Editing a nanobody against the Fic protein

The target is Fic (filamentation induced by cAMP protein) from Pseudomonadota.

Target sequence: MLYMLDAVEKTAAEGITTIQDINSLLLDYKHCIRAKHKFYSQDLINNLFSYPYTKIEFVQHDLKVSRLTATRYLDVLAEDGLLVKRKFGRSNHYINEPLFRILTGEPPPTGE

Starting nanobody, numbered sequentially along the chain: QVQLQESGGGLEQPGGSLRLSCATSGVISRILIMGWYRQAPGKQRELVATFIRRPYPTYADFVEGRFTISRDNAKNTVYLQMNGLRPEDTAVYYCHAMIEEGETDKAYEYWGQGTQVTVSS

The predicted pose of the binder on its target:
């Protein structure tokens, strides 16, 4: 009984810590982007944290902007170090590396 | 209020090593991002390495595993260990930080004055 209860408590505490880490990271991203860029929006933050990666097409859809605008936003964020641009196949992925590590415990793939 | 001071630059041979330091001074609330940029003559300033969350640094592709960023929390100092130096690494290296005021949603950007790294050909 103590073994099972201890395992449940550890799992719940680890889940709470993960959620707290994601929330803290999200606030860091929000505050950095808002301080540096006029293109900041809550829709952008939501996009960057919906999955541990994003793509130009996702930003176009979520923010309702042109492909050129979405590309500019993502490339600027990569230049800031907030995203890591990696090519997988024929498309570029912009990886939220700290989020990927929080969710998986591992570094993101390097790509091609 | 907050100041960043780089040191450790200099002249080195190809394949050599240098360790850059960035000391922070002043009242520091909460560091959101800290890292290194570089600017070669006639080029735009570019990211070299950065911390967003301490255990997970991000590196530019051109680093190719040659540089390592680290932090000494006790000294409020960030380091860039540069190994396998190449002539194309010649640039002014700038320390950069984004620091949040603890009671506001506002963050501020800080830059050091830069330290010259020169790798002879």
């Amino acid at each position: 009984m103590l073994y099972m209860l201890d395992a449940v408590e550890k799992t719940a505490a680890e889940g709470i810590t993960t959620i707290q880490d994601i929330n803290s990271l999200l606030l860091d991203y929000k505050h950095c982007i808002r301080a540096k860029h006029k293109f900041y929006s809550q829709d952008l933050i939501n996009n960057l944290f919906s999955y541990p990666y994003t793509k130009i097409e996702f930003v176009q859809h979520d923010l309702k902007v042109s492909r050129l605008t979405a590309t500019r936003y993502l490339d600027v964020l990569a230049e800031d170090g907030l995203l890591v641009k990696r090519k997988f196949g024929r498309s570029n992925h912009y990886i939220n590396e700290p989020l990927f590590r929080i969710l998986t415990g591992e570094p993101p793939p390097t790509g091609e | 209020q907050v100041q960043l001071q780089e040191s450790g630059g200099g002249l080195e041979q190809p394949g050599g090593s240098l360790r850059l330091s960035c000391a922070t001074s002043g009242v520091i609330s909460r560091i959101l991002i800290m890292g290194w940029y570089r600017q070669a003559p006639g080029k735009q300033r570019e990211l070299v390495a950065t911390f967003i969350r301490r255990p997970y640094p991000t590196y530019a592709d051109f680093v190719e595993g040659r540089f390592t960023i680290s932090r000494d929390n006790a000294k409020n100092t960030v380091y860039l260990q540069m190994n396998g130096l190449r002539p194309e690494d010649t640039a002014v290296y700038y320390c950069h930080a984004m620091i949040e005021e603890g009671e506001t949603d506002k963050a501020y950007e800080y830059w050091g004055q830069g330290t010259q790294v020169t790798v002879s050909s």

All structures and binding outcomes described here are computed predictions, not measurements.

Were the binder to take on Leu32Phe + Glu109Asp, the predicted result would be a large loss of binding. In the binder's CDR1 loop, Leu32 rests against target Asp28 and Cys32, whereas phenylalanine lies against His31, Cys32 and Ala35. In CDR3, the shorter Asp109 keeps the salt bridge to target Lys36 but no longer packs against it. Binder Arg30 also loses its salt bridge to target Asp28. Either edit could be responsible, and the starting sequence remains the working design.

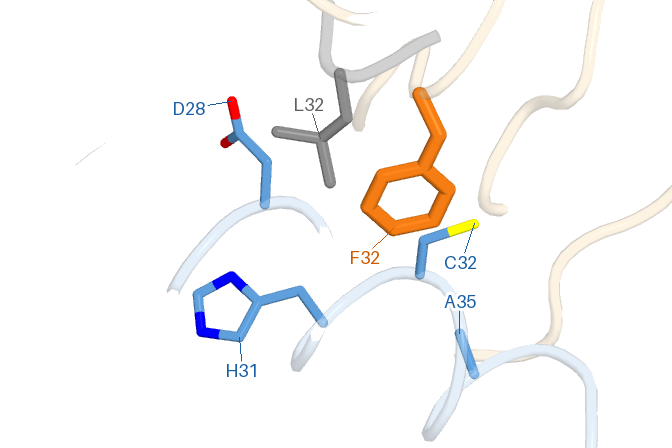
Leu32Phe, with the old side chain in gray, the new one in orange, and target Asp28, His31, Cys32 and Ala35 in blue. Throughout, dashed lines are the polar contacts of just the one model drawn; the text goes by what most predictions agree on, which may be fewer bonds.

Arg53Ser is expected to weaken the complex. Arg53, in CDR2, forms a hydrogen bond to target Ser24 and a salt bridge with Asp28. Serine touches Asp28 and hydrogen-bonds to it, but a neutral hydroxyl probably replaces only part of what the charged arginine supplies.

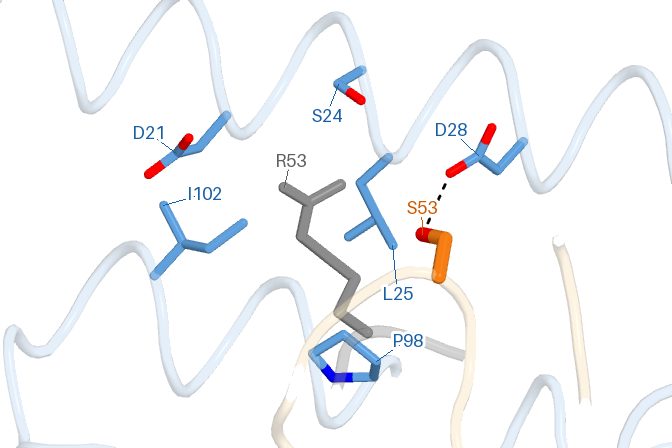
Arg53Ser beside target Ser24, Leu25 and Asp28.

For Ile52Tyr + Met98Glu + Ala107Thr, the prediction is much weaker binding than the working design. Binder Ile52 ordinarily sits on a hydrophobic patch formed by target Tyr29, Leu82 and Pro98. In CDR3, Met98 lies against target Cys32 and Lys36, and Ala107 against His31. The mutant cannot be placed reliably on the target, so there are no new contacts from which to assign blame.

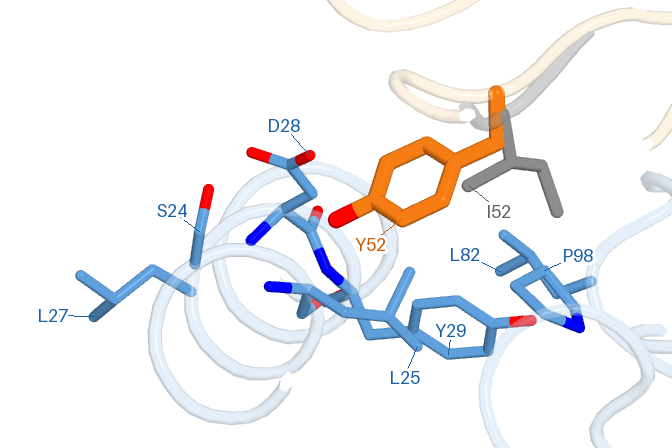
Ile52Tyr overlaid on the earlier pose, near target Tyr29, Leu82 and Pro98.

The Met98Glu mutant is predicted to leave the binder far less able to bind. This edit alone is enough to leave the binding orientation uncertain. Although target Lys36 is positively charged, the methionine meets it and Cys32 through packing, and a carboxylate is probably costly to bury in that space.

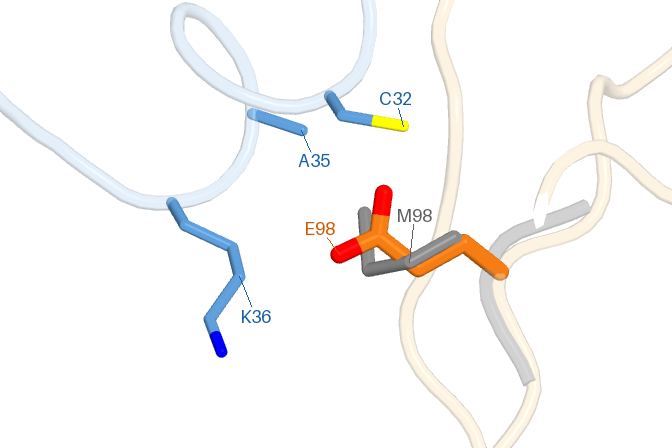
Met98Glu overlaid on the earlier pose, near target Cys32, Ala35 and Lys36.

Arg30Phe + Leu32Ile + Tyr56Phe, compared with the working design, is predicted to reduce affinity. Binder Ile32 still meets target Asp28 and Cys32, and Phe56 in CDR2 still meets target Arg101. Phe30, however, only grazes target Asp28, where arginine makes a salt bridge along with a hydrogen bond to Ser24. Losing these polar bonds is the likeliest cause, although the edit is not tested alone.

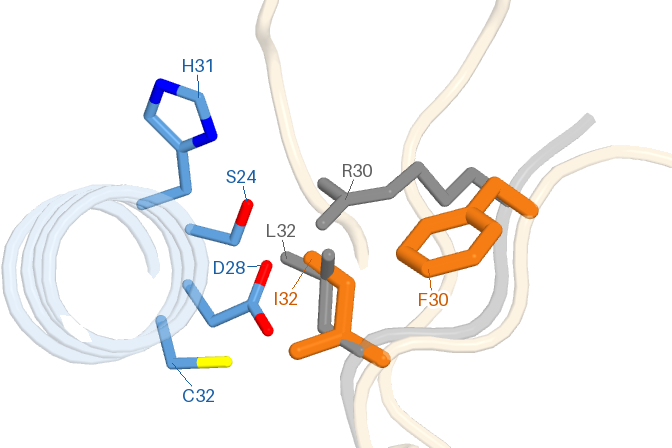
Leu32Ile and Arg30Phe with target Ser24, Asp28, His31 and Cys32.

With Thr58Val, the computed result would be essentially no change in binding. This CDR2 threonine only brushes target Val84 and Glu97, and the similarly sized valine brushes these and Gly81. Neither appears to contribute much, and the edit is not kept.

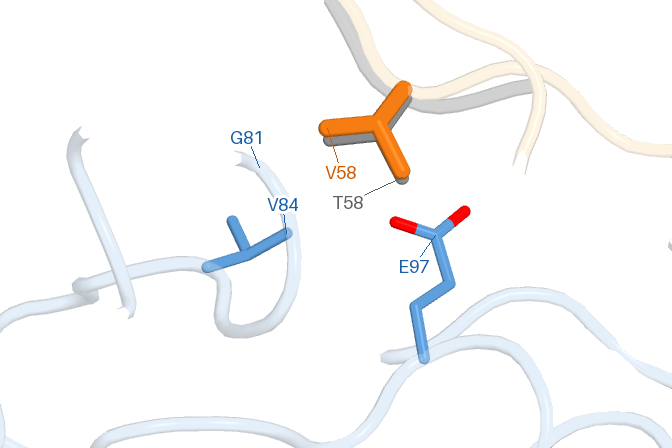
Thr58Val with target Gly81, Val84 and Glu97.

Ile52Leu + Arg53Glu + Asp105Glu is expected to weaken the complex greatly. No dependable bound arrangement emerges. The edits reshape the side chain on the hydrophobic patch, lengthen the CDR3 partner of target Arg34, and reverse the charge facing target Asp28. Repulsion between that aspartate and binder Glu53 is a plausible, unproven explanation.

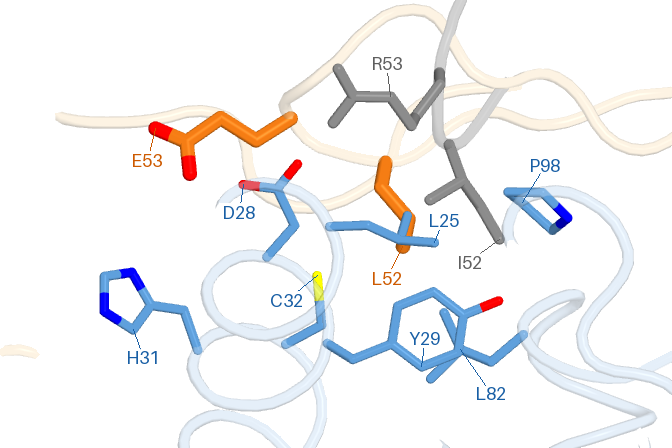
Ile52Leu and Arg53Glu with target Asp28, Tyr29, Leu82 and Pro98.

For Arg53Tyr, the prediction is binding far below that of the working design. The ring settles against target Ile102, and the arginine's bonds to Ser24 and Asp28 disappear. Serine, which retains a bond to Asp28, costs less, suggesting that a partner for this carboxylate matters more here than bulk.

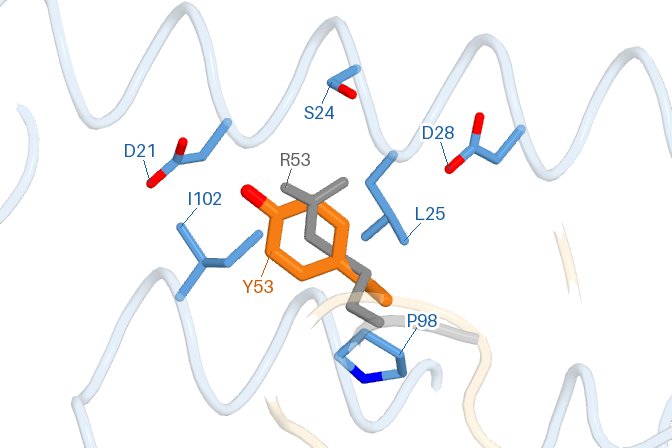
Arg53Tyr with target Ser24, Asp28 and Ile102.

The Ala107Ile mutant is modelled as less able to bind. Isoleucine touches target His31 as alanine does, but binder Glu100 loses its hydrogen bond to that histidine, and binder Met98 loses its packing against target Lys36. The branched side chain may be crowding its CDR3 neighbours.

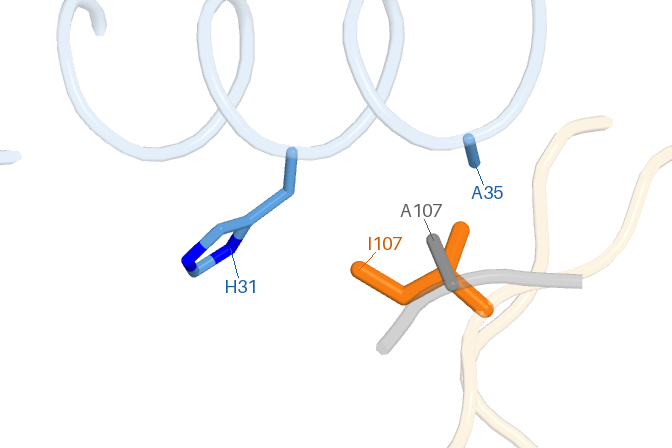
Ala107Ile with target His31 and Ala35.

Ile33Ala, compared with the working design, is predicted to reduce affinity. Ile33 in CDR1 reaches target Cys32 and Leu82, whereas alanine makes no lasting contact. The salt bridge from binder Arg30 to target Asp28 also goes, so isoleucine may both cover nonpolar surface and steady its loop.

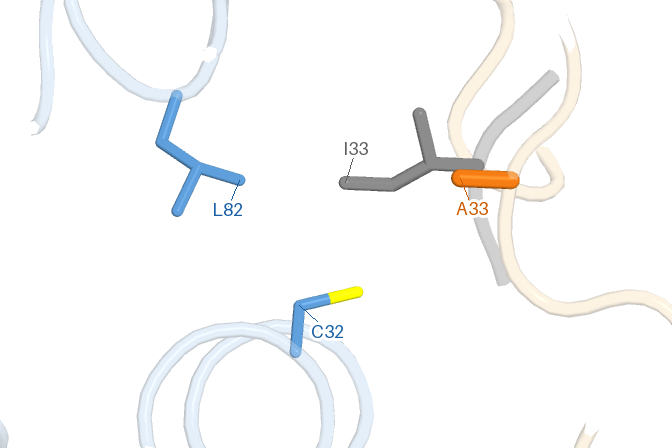
Ile33Ala with target Cys32 and Leu82.

Were the binder to take on Arg53Ser + Met98Ile + Tyr108Ser, the predicted result would be improved binding. Ser53 again hydrogen-bonds to target Asp28, and Ile98 preserves the packing against target Cys32 and Lys36. In CDR3, Ser108 lightly touches target Ala35, where tyrosine has no stable contact. Since Arg53Ser alone is unfavorable, the gain presumably comes from one or both of the other edits, or from the combination; the contacts do not settle which. This mutant becomes the working design.

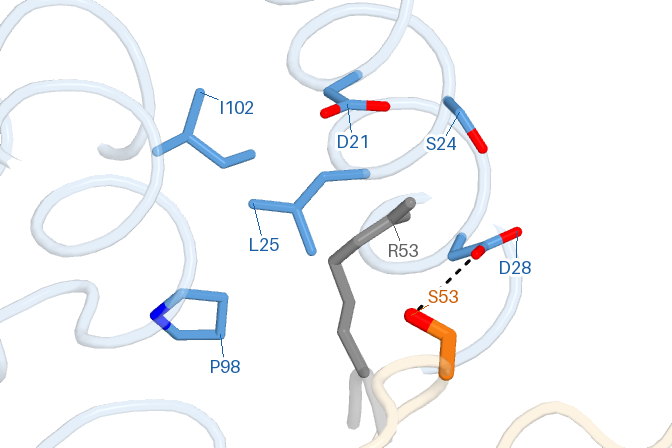
Arg53Ser with target Asp21, Ser24, Leu25 and Asp28.

Pro55Lys is expected to strengthen the complex. Neither residue at this CDR2 position holds a steady contact with the target in this comparison, so direct contacts do not explain the gain. Replacing proline may let the loop settle differently: binder Ile52 gains packing against target Tyr29, and framework Tyr37 gains a hydrogen bond to the backbone of target Glu79. The edit is carried forward.

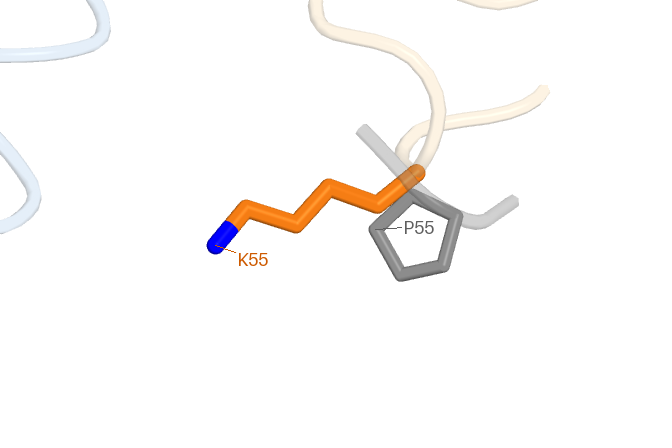
Pro55Lys, with no target residue close enough to be drawn.

For Ser53Gly, the prediction is much weaker binding than the working design. Glycine has no hydroxyl to offer target Asp28 and scarcely reaches it. A hydrogen bond that binder Thr58 now makes to target Glu97 is lost too. The result again suggests that position 53 needs to bond to Asp28, though added backbone flexibility may contribute.

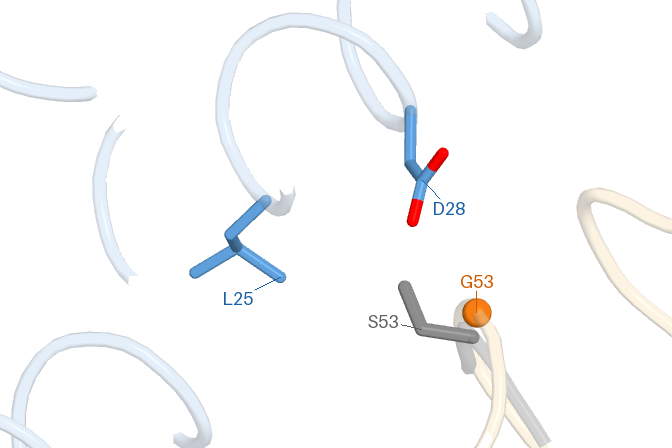
Ser53Gly with target Leu25 and Asp28.

The Thr58Asn + Ile98Glu mutant is predicted to be far less able to bind. It replaces the hydrogen-bond partner of target Glu97 and the nonpolar group against Cys32 and Lys36, and its placement on the target is uncertain. Glutamate at binder position 98 is already damaging alone in the starting design, making it the likelier cause.

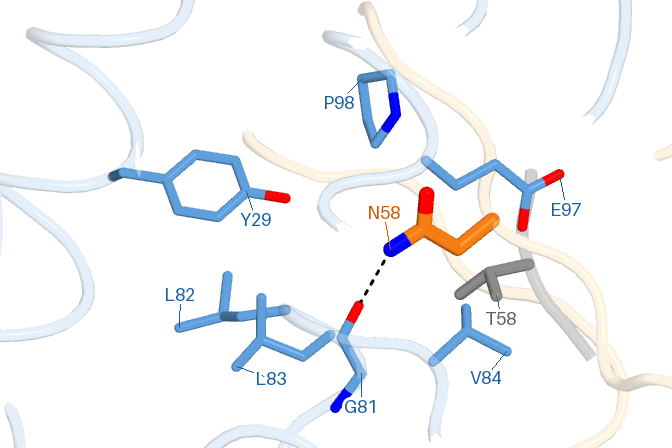
Thr58Asn with target Gly81, Val84, Glu97 and Pro98.

Leu32Tyr + Ile52Arg + Ala107Arg, compared with the working design, is predicted to reduce affinity sharply. No trustworthy complex is obtained. Binder Leu32 lies against target Asp28, His31 and Cys32, and Ala107 just reaches His31 and Ala35, so larger residues may not fit. Arg52 would also bring a charge onto the hydrophobic patch. These effects cannot be separated.

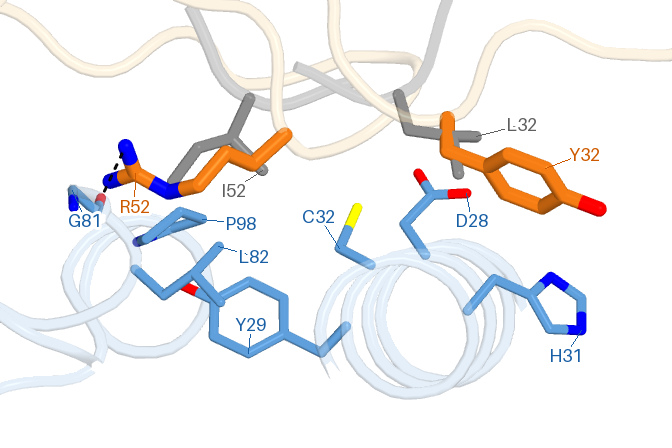
Ile52Arg and Leu32Tyr with target Asp28, Tyr29, Cys32 and Leu82.

With Arg30Asn + Ile52Phe, the computed result would be a large loss of binding. Asn30 gives up the salt bridge to target Asp28 and finds no lasting replacement. Phe52 keeps target Tyr29 and Leu82 but trades Pro98 for Asp28 and Cys32, while binder Tyr37 loses its hydrogen bonds to the backbone of target Glu79 and Asp80. The missing charge and the bulkier ring may both contribute.

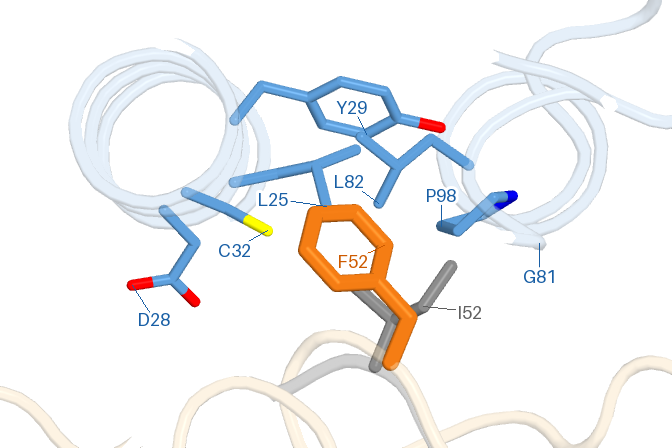
Ile52Phe with target Asp28, Tyr29, Cys32, Leu82 and Pro98.

Leu32Asn + Thr58Ile is expected to strengthen the complex. Asn32 gives up leucine's contacts with target His31 and Cys32, but stays against Asp28 and adds a hydrogen bond to it. Ile58 exchanges a hydrogen bond to target Glu97 for packing against Gly81, Glu97 and Pro98. An amide suits a carboxylate, and isoleucine may reach a surface that valine only skims, but neither edit is isolated. Both enter the working design.

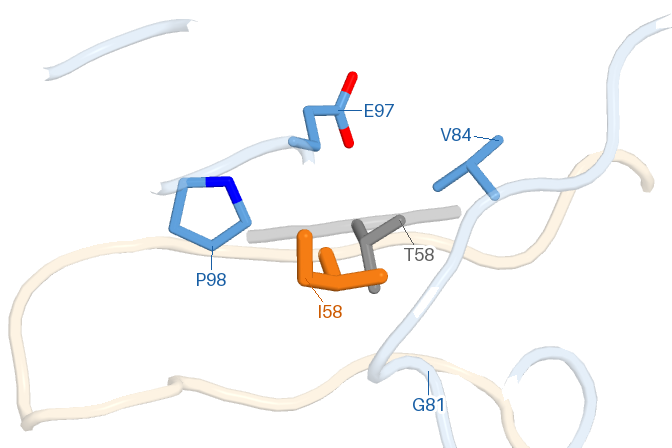
Thr58Ile with target Gly81, Val84, Glu97 and Pro98.

For Arg30Lys + Tyr56Met, the prediction is much weaker binding. In the working design, Arg30 engages target Ser24, Leu27 and Asp28, while Tyr56 lies against target Leu25, Pro98 and Ile102. The mutant docks differently, with Lys30 at target Gln42 and Met56 among target Ser50, Tyr51, Leu99 and Leu103. Keeping the positive charge and the hydrophobic character is apparently insufficient, so the guanidinium group, the aromatic ring or both may matter.

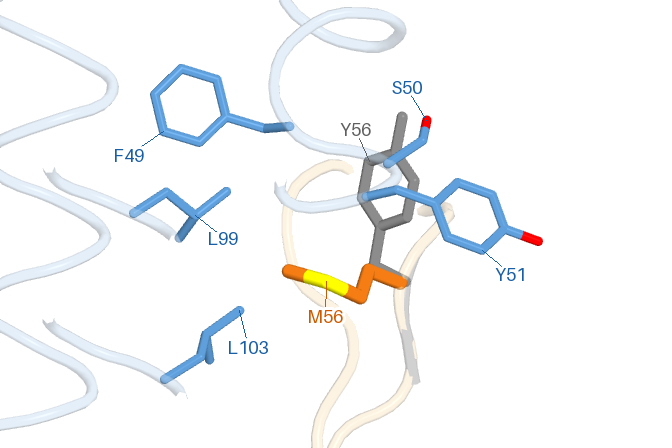
Tyr56Met, with the old binder overlaid on the new pose, near target Ser50, Tyr51, Leu99 and Leu103.

The best design overall carries Leu32Asn + Arg53Ser + Pro55Lys + Thr58Ile + Met98Ile + Tyr108Ser. It is predicted to bind far better than the starting nanobody, and its interface is modelled with confidence.

Final sequence: QVQLQESGGGLEQPGGSLRLSCATSGVISRINIMGWYRQAPGKQRELVATFISRKYPIYADFVEGRFTISRDNAKNTVYLQMNGLRPEDTAVYYCHAIIEEGETDKASEYWGQGTQVTVSS

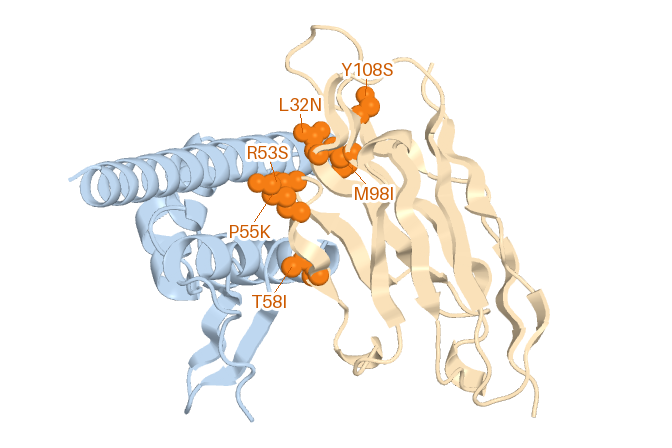
The whole final complex, with the target in pale blue, the binder in pale orange, and side chains that differ from the start as orange spheres.

The predictions favor a binder that surrounds target Asp28 with hydrogen-bond donors, here Arg30, Asn32 and Ser53, with the arginine also supplying a positive charge. Beside this polar cluster they favor nonpolar packing: binder Ile33 and Ile98 against target Cys32, Ile52 against target Tyr29 and Leu82, and Ile58 and the Tyr56 ring around target Pro98. The final model also pairs binder Lys55, Asp61 and Glu109 with target Asp21, Arg86 and Lys36, respectively, although the worth of each salt bridge is not established.

Single edits indicate that the binder should avoid glutamate at 98, glycine or tyrosine at 53, trimming Ile33 to alanine, and enlarging Ala107 to isoleucine beside target His31. Combined edits argue, less directly, against replacing Arg30 or Ile52, placing an aromatic ring at 32, or setting an acidic residue at 53 opposite target Asp28.